The target is a Cupin 2 conserved barrel domain-containing protein from Candidatus Kaiserbacteria.

Target sequence: MEKHVIVRKGEISEMLASPSNPGKKMFPPFGGFEGQKSAFRLLEDTTVSNSPEIHETEGDLWLCLQGEVQFTCGGTLTEPQEVAPNEISGRAIEGSETMTLHEGDWLWIPPGVAHMHAAEKTTRLIIIKIPGLTKS

Starting nanobody, numbered sequentially rather than by an antibody scheme: EVQLVESGGGLVQPGGSLRLSCTTSTSDFDVLLMGWYRQAPGKQRELVASITSDLKIRYADSMKGRFTISRDNARNTVFLEMNNLTTEDTAVYYCNALVTFEGSPIDDYWGQGTQVTVSS

Computed backbone of the complex, before any changes:
């Protein structure tokens, strides 16, 4: 079935050195994840942004590996629409905070928090989806 | 890398019917929401109908009873059956899809649009 996976620095370094193109690129999981689903993914954004969204039952743990990325978090989605179970998308976010992640920065976005991000140049990010099971 | 391929538009007489289809041309994406919007000359783009991957359907009020949306999840294809068309249905019809890769942010894609013209 699924098994533990180690991601070595060299594999990360090779991916970070690869050329980029405008748009979004979601890399396959690092070598050991091939053939299994994973919430641990490398995302490359170049001159793009994503749609504003809320995850009702999971959080996002982001790490900026390379470049810079602007995140907009908090506030209220305008024109919200459930697009899948527990997934809400919207037109824009009002009353939010905008911040820039630099290399090495981590960002935690809890369930229910509106967010989006944008990159003017190339950024490479790790995204880890964490189920919102830990209300206490 | 995500492309929407639309078909089925054209010229039809009032009272006629058309069936639009749109396939999201990609592998391994999770396609969350698919739908149709339209834009008549001088008007804002408006929702016609949308359908989620678990088949929850939304219609604009003016299309109620005349238009039917359906979806084939295995082929990532959405259909719009348009019946009893009137000249007020003349517009460019756009396919829209909200997609995600496993663990990625939601992103939206639009087709190039297909012209529907209702005239006698």
């Amino acid at each position: 079935m699924e098994k533990h996976v180690i991601v070595r620095k060299g594999e990360i370094s090779e991916m970070l050195a690869s050329p980029s193109n405008p748009g979004k690129k979601m890399f396959p999981p690092f070598g050991g994840f091939e053939g299994q689903k994973s919430a641990f993914r490398l995302l490359e954004d170049t001159t793009v942004s994503n749609s504003p969204e809320i995850h009702e039952t999971e959080g996002d743990l982001w790490l900026c590996l390379q470049g810079e990325v602007q995140f907009t978090c908090g506030g209220t989605l305008t024109e919200p629409q459930e697009v899948a179970p527990n997934e809400i998308s919207g037109r824009a976010i009002e009353g939010s905070e905008t911040m820039t992640l630099h290399e090495g920065d981590w960002l935690w976005i809890p369930p229910g928090v509106a967010h989006m991000h944008a990159a003017e140049k190339t950024t490479r990010l790790i995204i880890i989806k964490i189920p919102g099971l830990t209300k206490s | 890398e995500v492309q929407l391929v639309e078909s089925g538009g054209g010229l039809v007489q009032p009272g006629g019917s058309l069936r639009l289809s749109c396939t999201t041309s990609t592998s391994d994406f999770d396609v969350l929401l698919m739908g149709w919007y339209r834009q008549a000359p001088g008007k804002q783009r408006e929702l016609v109908a949308s359908i989620t991957s678990d088949l929850k359907i939304r219609y604009a009020d003016s299309m109620k009873g005349r238009f039917t949306i359906s979806r084939d999840n295995a082929r990532n294809t959405v259909f719009l059956e348009m019946n009893n068309l009137t000249t007020e249905d003349t517009a460019v019809y756009y396919c829209n899809a909200l997609v995600t890769f496993e663990g990625s942010p939601i992103d939206d894609y639009w087709g190039q649009g297909t012209q529907v013209t209702v005239s006698s």

All structures and binding changes described here are computed predictions, not laboratory measurements.

## Trial 1: positions 103, 105 and 107

Gly103Arg + Pro105Tyr + Asp107Pro, all in the binder's CDR3 loop, is predicted to be damaging. Originally, Pro105 rests against target Leu43, Asn50, Trp62 and His117, and Asp107 against target Lys24. The variant cannot be placed reliably, so crowding or a distorted loop is only a guess. The starting nanobody remains the working design.

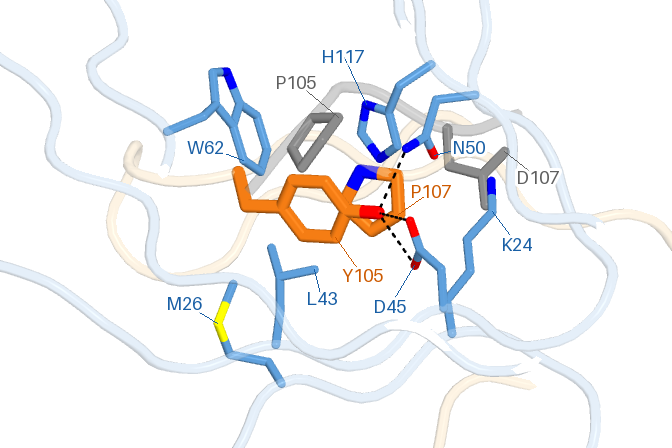
Pro105Tyr and Asp107Pro, with old side chains gray and new ones orange, near target Lys24, Trp62 and His117 in blue. Dashes in these pictures mark polar contacts in a single prediction; the description keeps to bonds found in a majority of the models.

## Trial 2: positions 33, 104 and 107

With Leu33Phe + Ser104His + Asp107Thr, computed binding goes down. Beforehand, Leu33 in CDR1 touches target Val83, and Ser104 grazes target Met26 and Lys129. The new binding geometry is too uncertain to reveal a cause, and the changes are dropped.

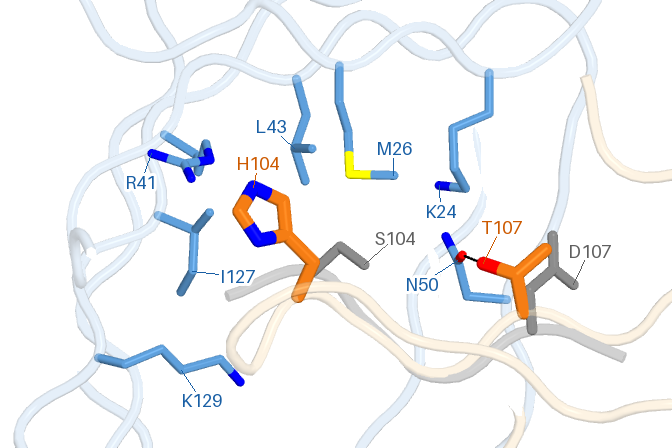
Ser104His and Asp107Thr near target Lys24, Met26 and Lys129.

## Trial 3: positions 54, 103 and 104

Asp54Ser + Gly103Leu + Ser104Ala leaves computed binding about level. Leu103 reaches target Ala39, Phe40, Arg41 and Lys129, but binder Leu98 loses target Val83 and binder Pro105 loses target Leu43, perhaps cancelling the gain. The other changed positions make little or no contact. Nothing is carried forward.

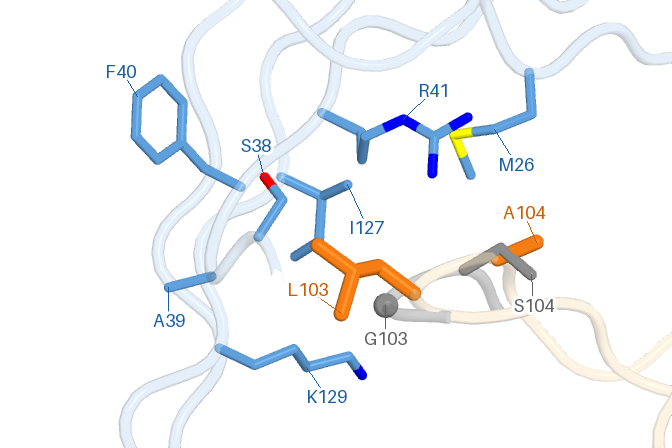
Gly103Leu and Ser104Ala near target Met26, Phe40 and Arg41.

## Trial 4: positions 101, 106 and 108

The modelled interaction gets stronger with Phe101Arg + Ile106Phe + Asp108Ser. Phe106 keeps isoleucine's backbone hydrogen bonds to target Ser51 and Glu53, while its larger ring also reaches target Val83, Glu87 and Ser89. That coverage may outweigh a looser contact with target Met26 at position 101 and the loss of Asp108's hydrogen bond to Ser51. All three changes enter the working design.

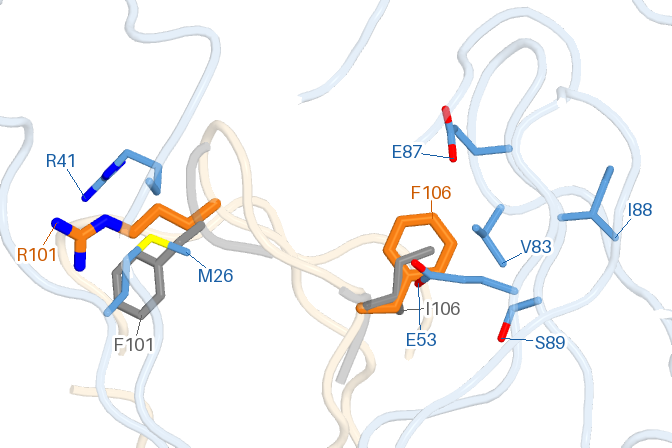
Ile106Phe and Phe101Arg near target Met26, Glu53 and Glu87.

## Trial 5: positions 32, 101 and 106

Leu32Ile + Arg101Phe + Phe106Lys is predicted to be tolerated, without gain. Lys106 trades some of the ring's contacts for salt bridges to target Glu53 and Glu87, suggesting that this acidic patch accepts polar partners too. Phe101 regains target Met26, and Ile32 still touches target Val83. The working design stands.

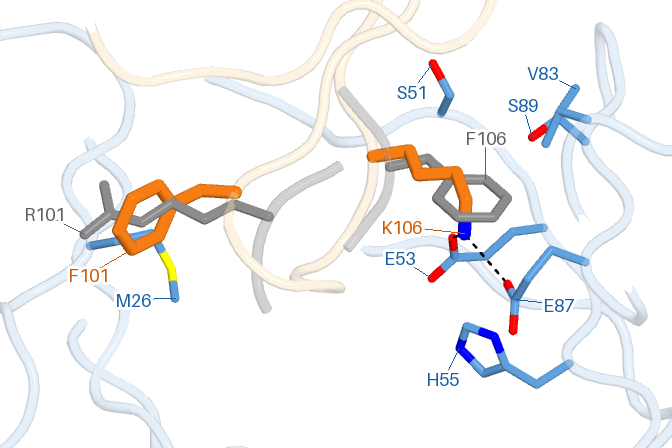
Phe106Lys and Arg101Phe near target Met26, Glu53 and Glu87.

## Trial 6: positions 33, 105 and 106

Leu33Asn + Pro105Leu + Phe106Thr sends computed binding sharply down. Binder Leu33 and Phe106 both cover target Val83, which small polar replacements would plausibly do poorly. No dependable complex emerges to check this, and none of the changes is kept.

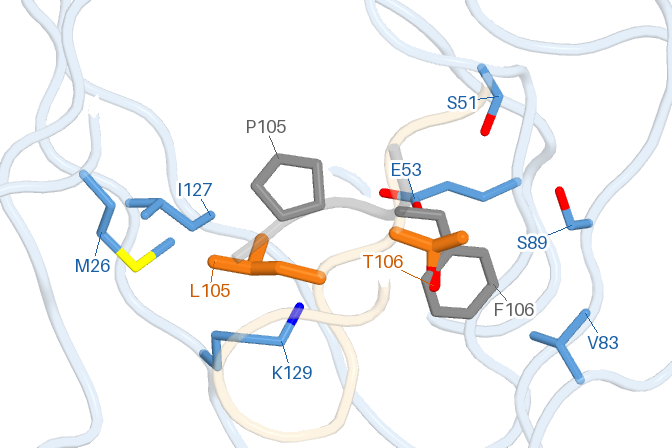
Phe106Thr and Pro105Leu near target Ser51, Glu53 and Val83.

## Trial 7: positions 98, 104 and 105

Leu98Ile + Ser104Leu + Pro105Asp is predicted to be highly advantageous. Where Ser104 touched target Met26, Leu104 lies against target Arg41, Ile127 and Lys129, with a backbone hydrogen bond to Lys129. Arginine and lysine have long hydrocarbon stems, so a leucine can suit them despite their charges. Ile98 retains target Val83.

Asp105 loses most of proline's contacts and sits near the like-charged target Asp45, so the contacts suggest no benefit there. Leu104 is a plausible contributor, but its effect is not isolated. All three changes join the working design.

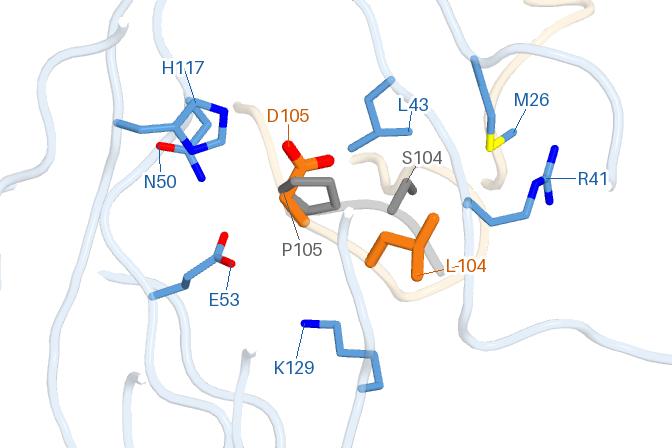
Ser104Leu and Pro105Asp near target Arg41, His117 and Lys129.

## Trial 8: positions 30, 106 and 107

With Asp30Lys + Phe106His + Asp107Phe, computed binding goes up. His106 preserves the backbone bonds and adds hydrogen bonds to target Glu87 and Ser89, which phenylalanine's ring cannot offer. Phe107 gives up a salt bridge to target Lys24 but lies against both it and target Asn50. Lys30 makes no lasting contact. The two new rings may explain the gain, and the whole set is carried forward.

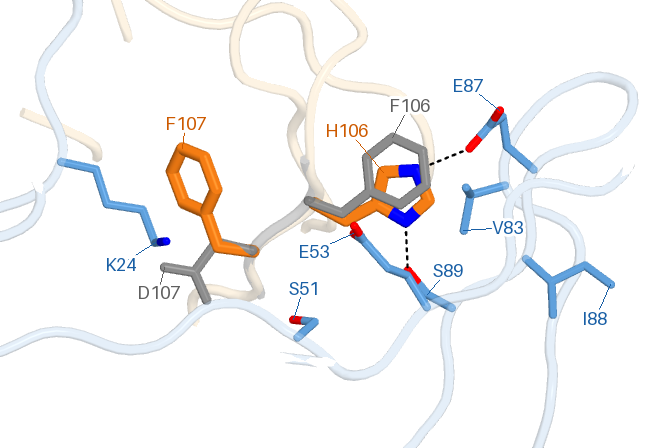
Phe106His and Asp107Phe near target Lys24, Glu87 and Ser89.

## Trial 9: positions 101, 104 and 106

Arg101Phe + Leu104Phe + His106Phe weakens the modelled interaction. In the working design, Arg101 now forms a salt bridge to target Asp45 and a hydrogen bond to the backbone of target Lys25. These disappear, as do His106's side-chain hydrogen bonds. Phe104 touches more of the target, apparently without repaying the polar losses. The changes are discarded.

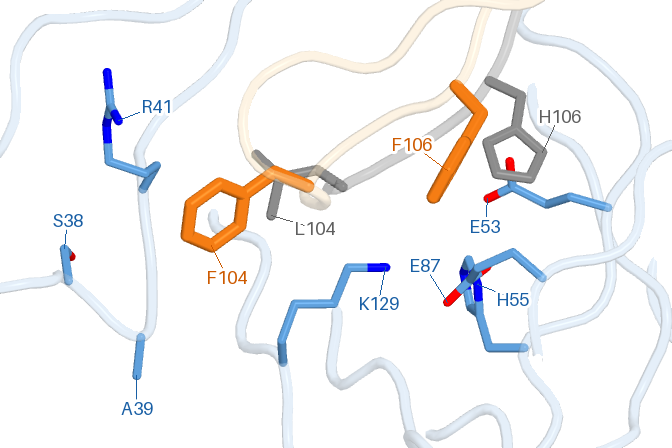
Leu104Phe and His106Phe near target Arg41, Glu87 and Lys129.

## Trial 10: positions 104, 105 and 107

Leu104Trp + Asp105Leu + Phe107Leu is predicted to be severely damaging. Trp104 keeps leucine's contacts and adds others, Leu105 meets target Lys24 and Leu43, and Leu107 retains phenylalanine's partners. Binder Arg101 loses target Lys24 and binder Leu32 loses target Ala84, but the contacts hardly explain so large a drop. The working design is unchanged.

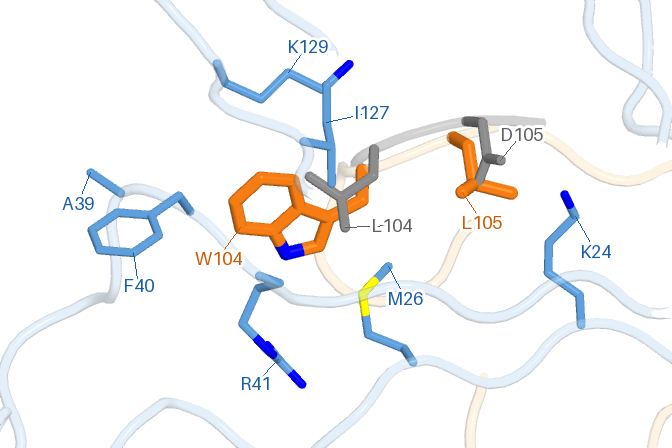
Leu104Trp and Asp105Leu near target Lys24, Phe40 and Lys129.

## Trial 11: positions 104, 105 and 107 again

After Leu104Pro + Asp105Pro + Phe107Asp, computed binding falls steeply. Pro104 loses target Ile127 and the backbone hydrogen bond to target Lys129. Pro105 and Asp107 recover many of their earlier contacts, but adjacent prolines may restrict the loop to an unsuitable shape. None is retained.

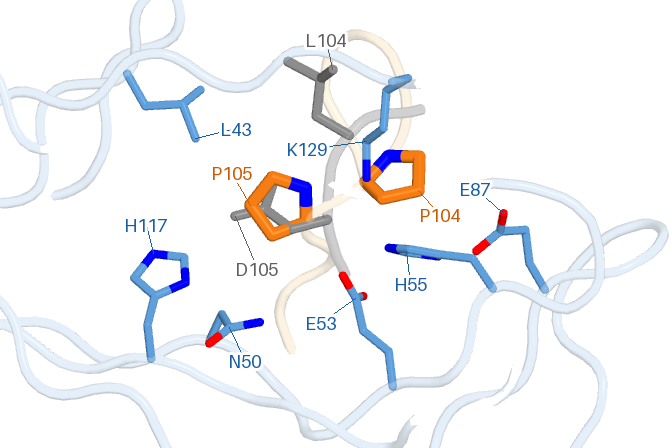
Leu104Pro and Asp105Pro near target His55, His117 and Lys129.

## Trial 12: positions 29, 52 and 108

Phe29Ala + Thr52Ser + Ser108Gly makes the modelled interaction much weaker. Removing Thr52's methyl group in CDR2 costs its contact with target Val83, and Ala29 loses a faint touch on target Lys24. Gly108 still bonds to target Ser51 through its backbone but may loosen the loop. The working design keeps the larger residues.

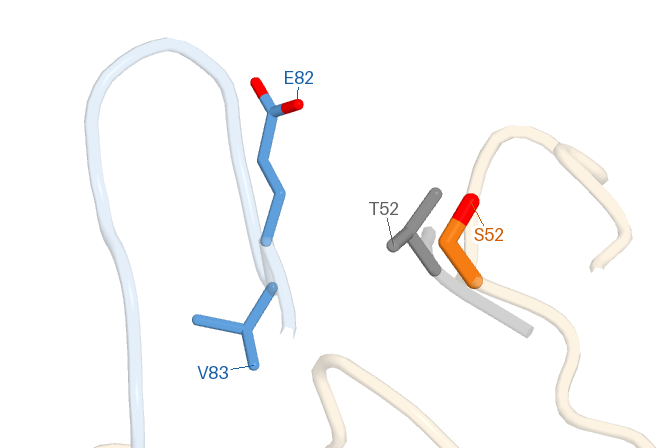
Thr52Ser near target Glu82 and Val83.

## Trial 13: positions 32, 56 and 108

Leu32Ile + Lys56Val + Ser108Asp lowers computed binding. Val56 cannot keep lysine's salt bridge to target Glu82, Ile32 misses target Ala84, and binder Tyr37 and Ile98 let go of target Gln81 and Val83, respectively. Losses along this strand seem to outweigh Asp108's added bonds to target Ser51 and Arg91. The changes are set aside.

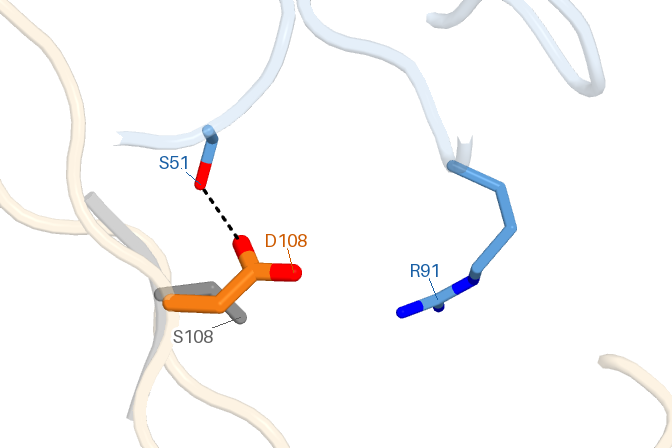
Ser108Asp near target Ser51 and Arg91.

## Trial 14: positions 50, 106 and 107

Ser50Gly + His106Arg + Phe107Ile is predicted to be very damaging. Arg106 forms salt bridges to target Glu53 and Glu87, but Gly50 loses a hydrogen bond to target Gln81 and Ile107 loses target Asn50. The nanobody also shifts, drawing its Tyr37, Thr52 and Ile98 off target Gln81 and Val83. Local charge pairing apparently cannot make up for this, and the working design stands.

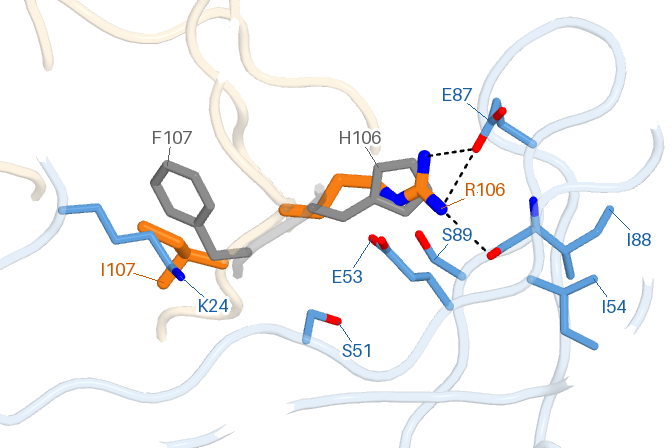
His106Arg and Phe107Ile near target Lys24, Glu53 and Glu87.

## Trial 15: positions 101, 103 and 105

With Arg101Val + Gly103Glu + Asp105Gln, the modelled interaction gets weaker. Glu103 gains a salt bridge to target Lys37, and Gln105 replaces a like-charge encounter with hydrogen bonds to target Lys24 and His117. However, the short Val101 keeps none of arginine's contacts, which may be the greater cost. The set is not adopted.

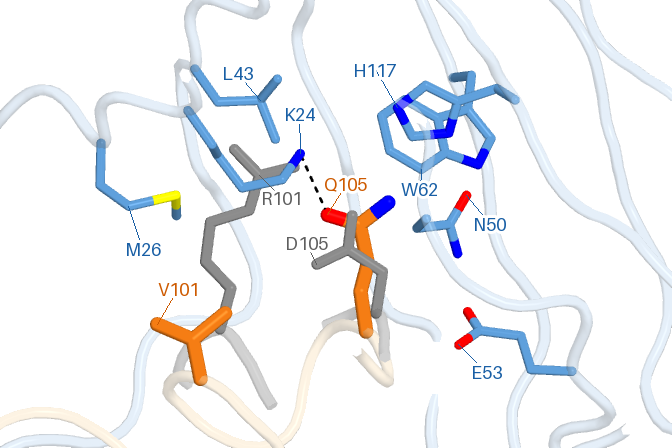
Asp105Gln and Arg101Val near target Lys24, Met26 and His117.

## Trial 16: positions 98, 104 and 105

Ile98Leu + Leu104Ser + Asp105Pro, which reverses trial 7, brings computed binding far down. Ser104 only brushes target Met26 and Lys129, losing target Ile127 and the backbone hydrogen bond, while Pro105 returns to target Trp62 and His117. This supports the trial 7 changes as a group, and they stay.

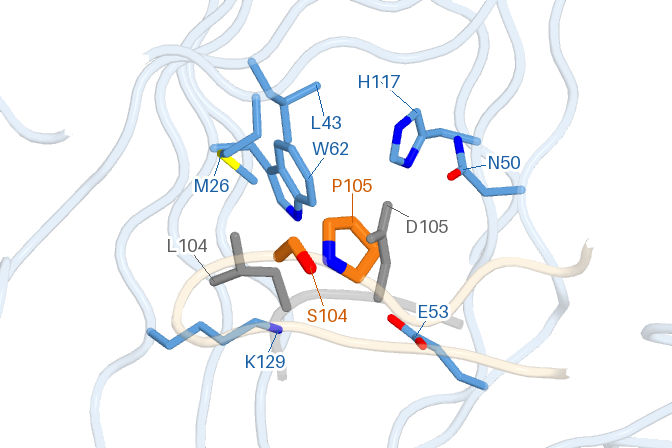
Asp105Pro and Leu104Ser near target Trp62, His117 and Lys129.

## The resulting design

The best design is the one from trial 8, predicted to bind far better than the start. It carries Asp30Lys + Leu98Ile + Phe101Arg + Ser104Leu + Pro105Asp + Ile106His + Asp107Phe + Asp108Ser.

Final sequence: EVQLVESGGGLVQPGGSLRLSCTTSTSDFKVLLMGWYRQAPGKQRELVASITSDLKIRYADSMKGRFTISRDNARNTVFLEMNNLTTEDTAVYYCNAIVTREGLDHFSYWGQGTQVTVSS

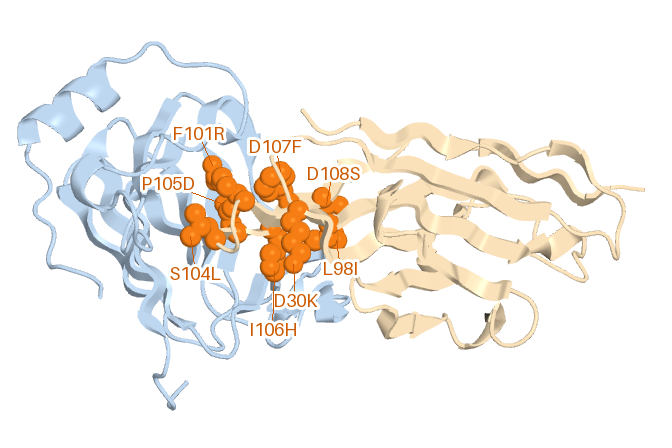
The whole final complex, target pale blue and binder pale orange, with side chains that differ from the start as orange spheres.

Because changes come in groups, preferences at single positions are inferences. In CDR3, the predictions favor a medium-sized hydrophobic residue at 104 against target Ile127 and Lys129, and a hydrogen-bonding ring at 106 beside target Glu87 and Ser89, with its backbone paired to target Ser51. They also favor arginine at 101 reaching target Asp45, and an aromatic ring at 107 over target Lys24 and Asn50. Binder Asp105 belongs to the favored combination, although its contacts do not explain why.

Elsewhere, the predictions favor keeping nonpolar surface from binder Leu32, Leu33, Thr52 and Ile98 around target Val83, hydrogen bonds from binder Tyr37 and Ser50 to target Gln81, and binder Lys56 opposite target Glu82. They argue against trimming these side chains, placing consecutive prolines in CDR3, or adding bulk and salt bridges at the expense of existing contacts.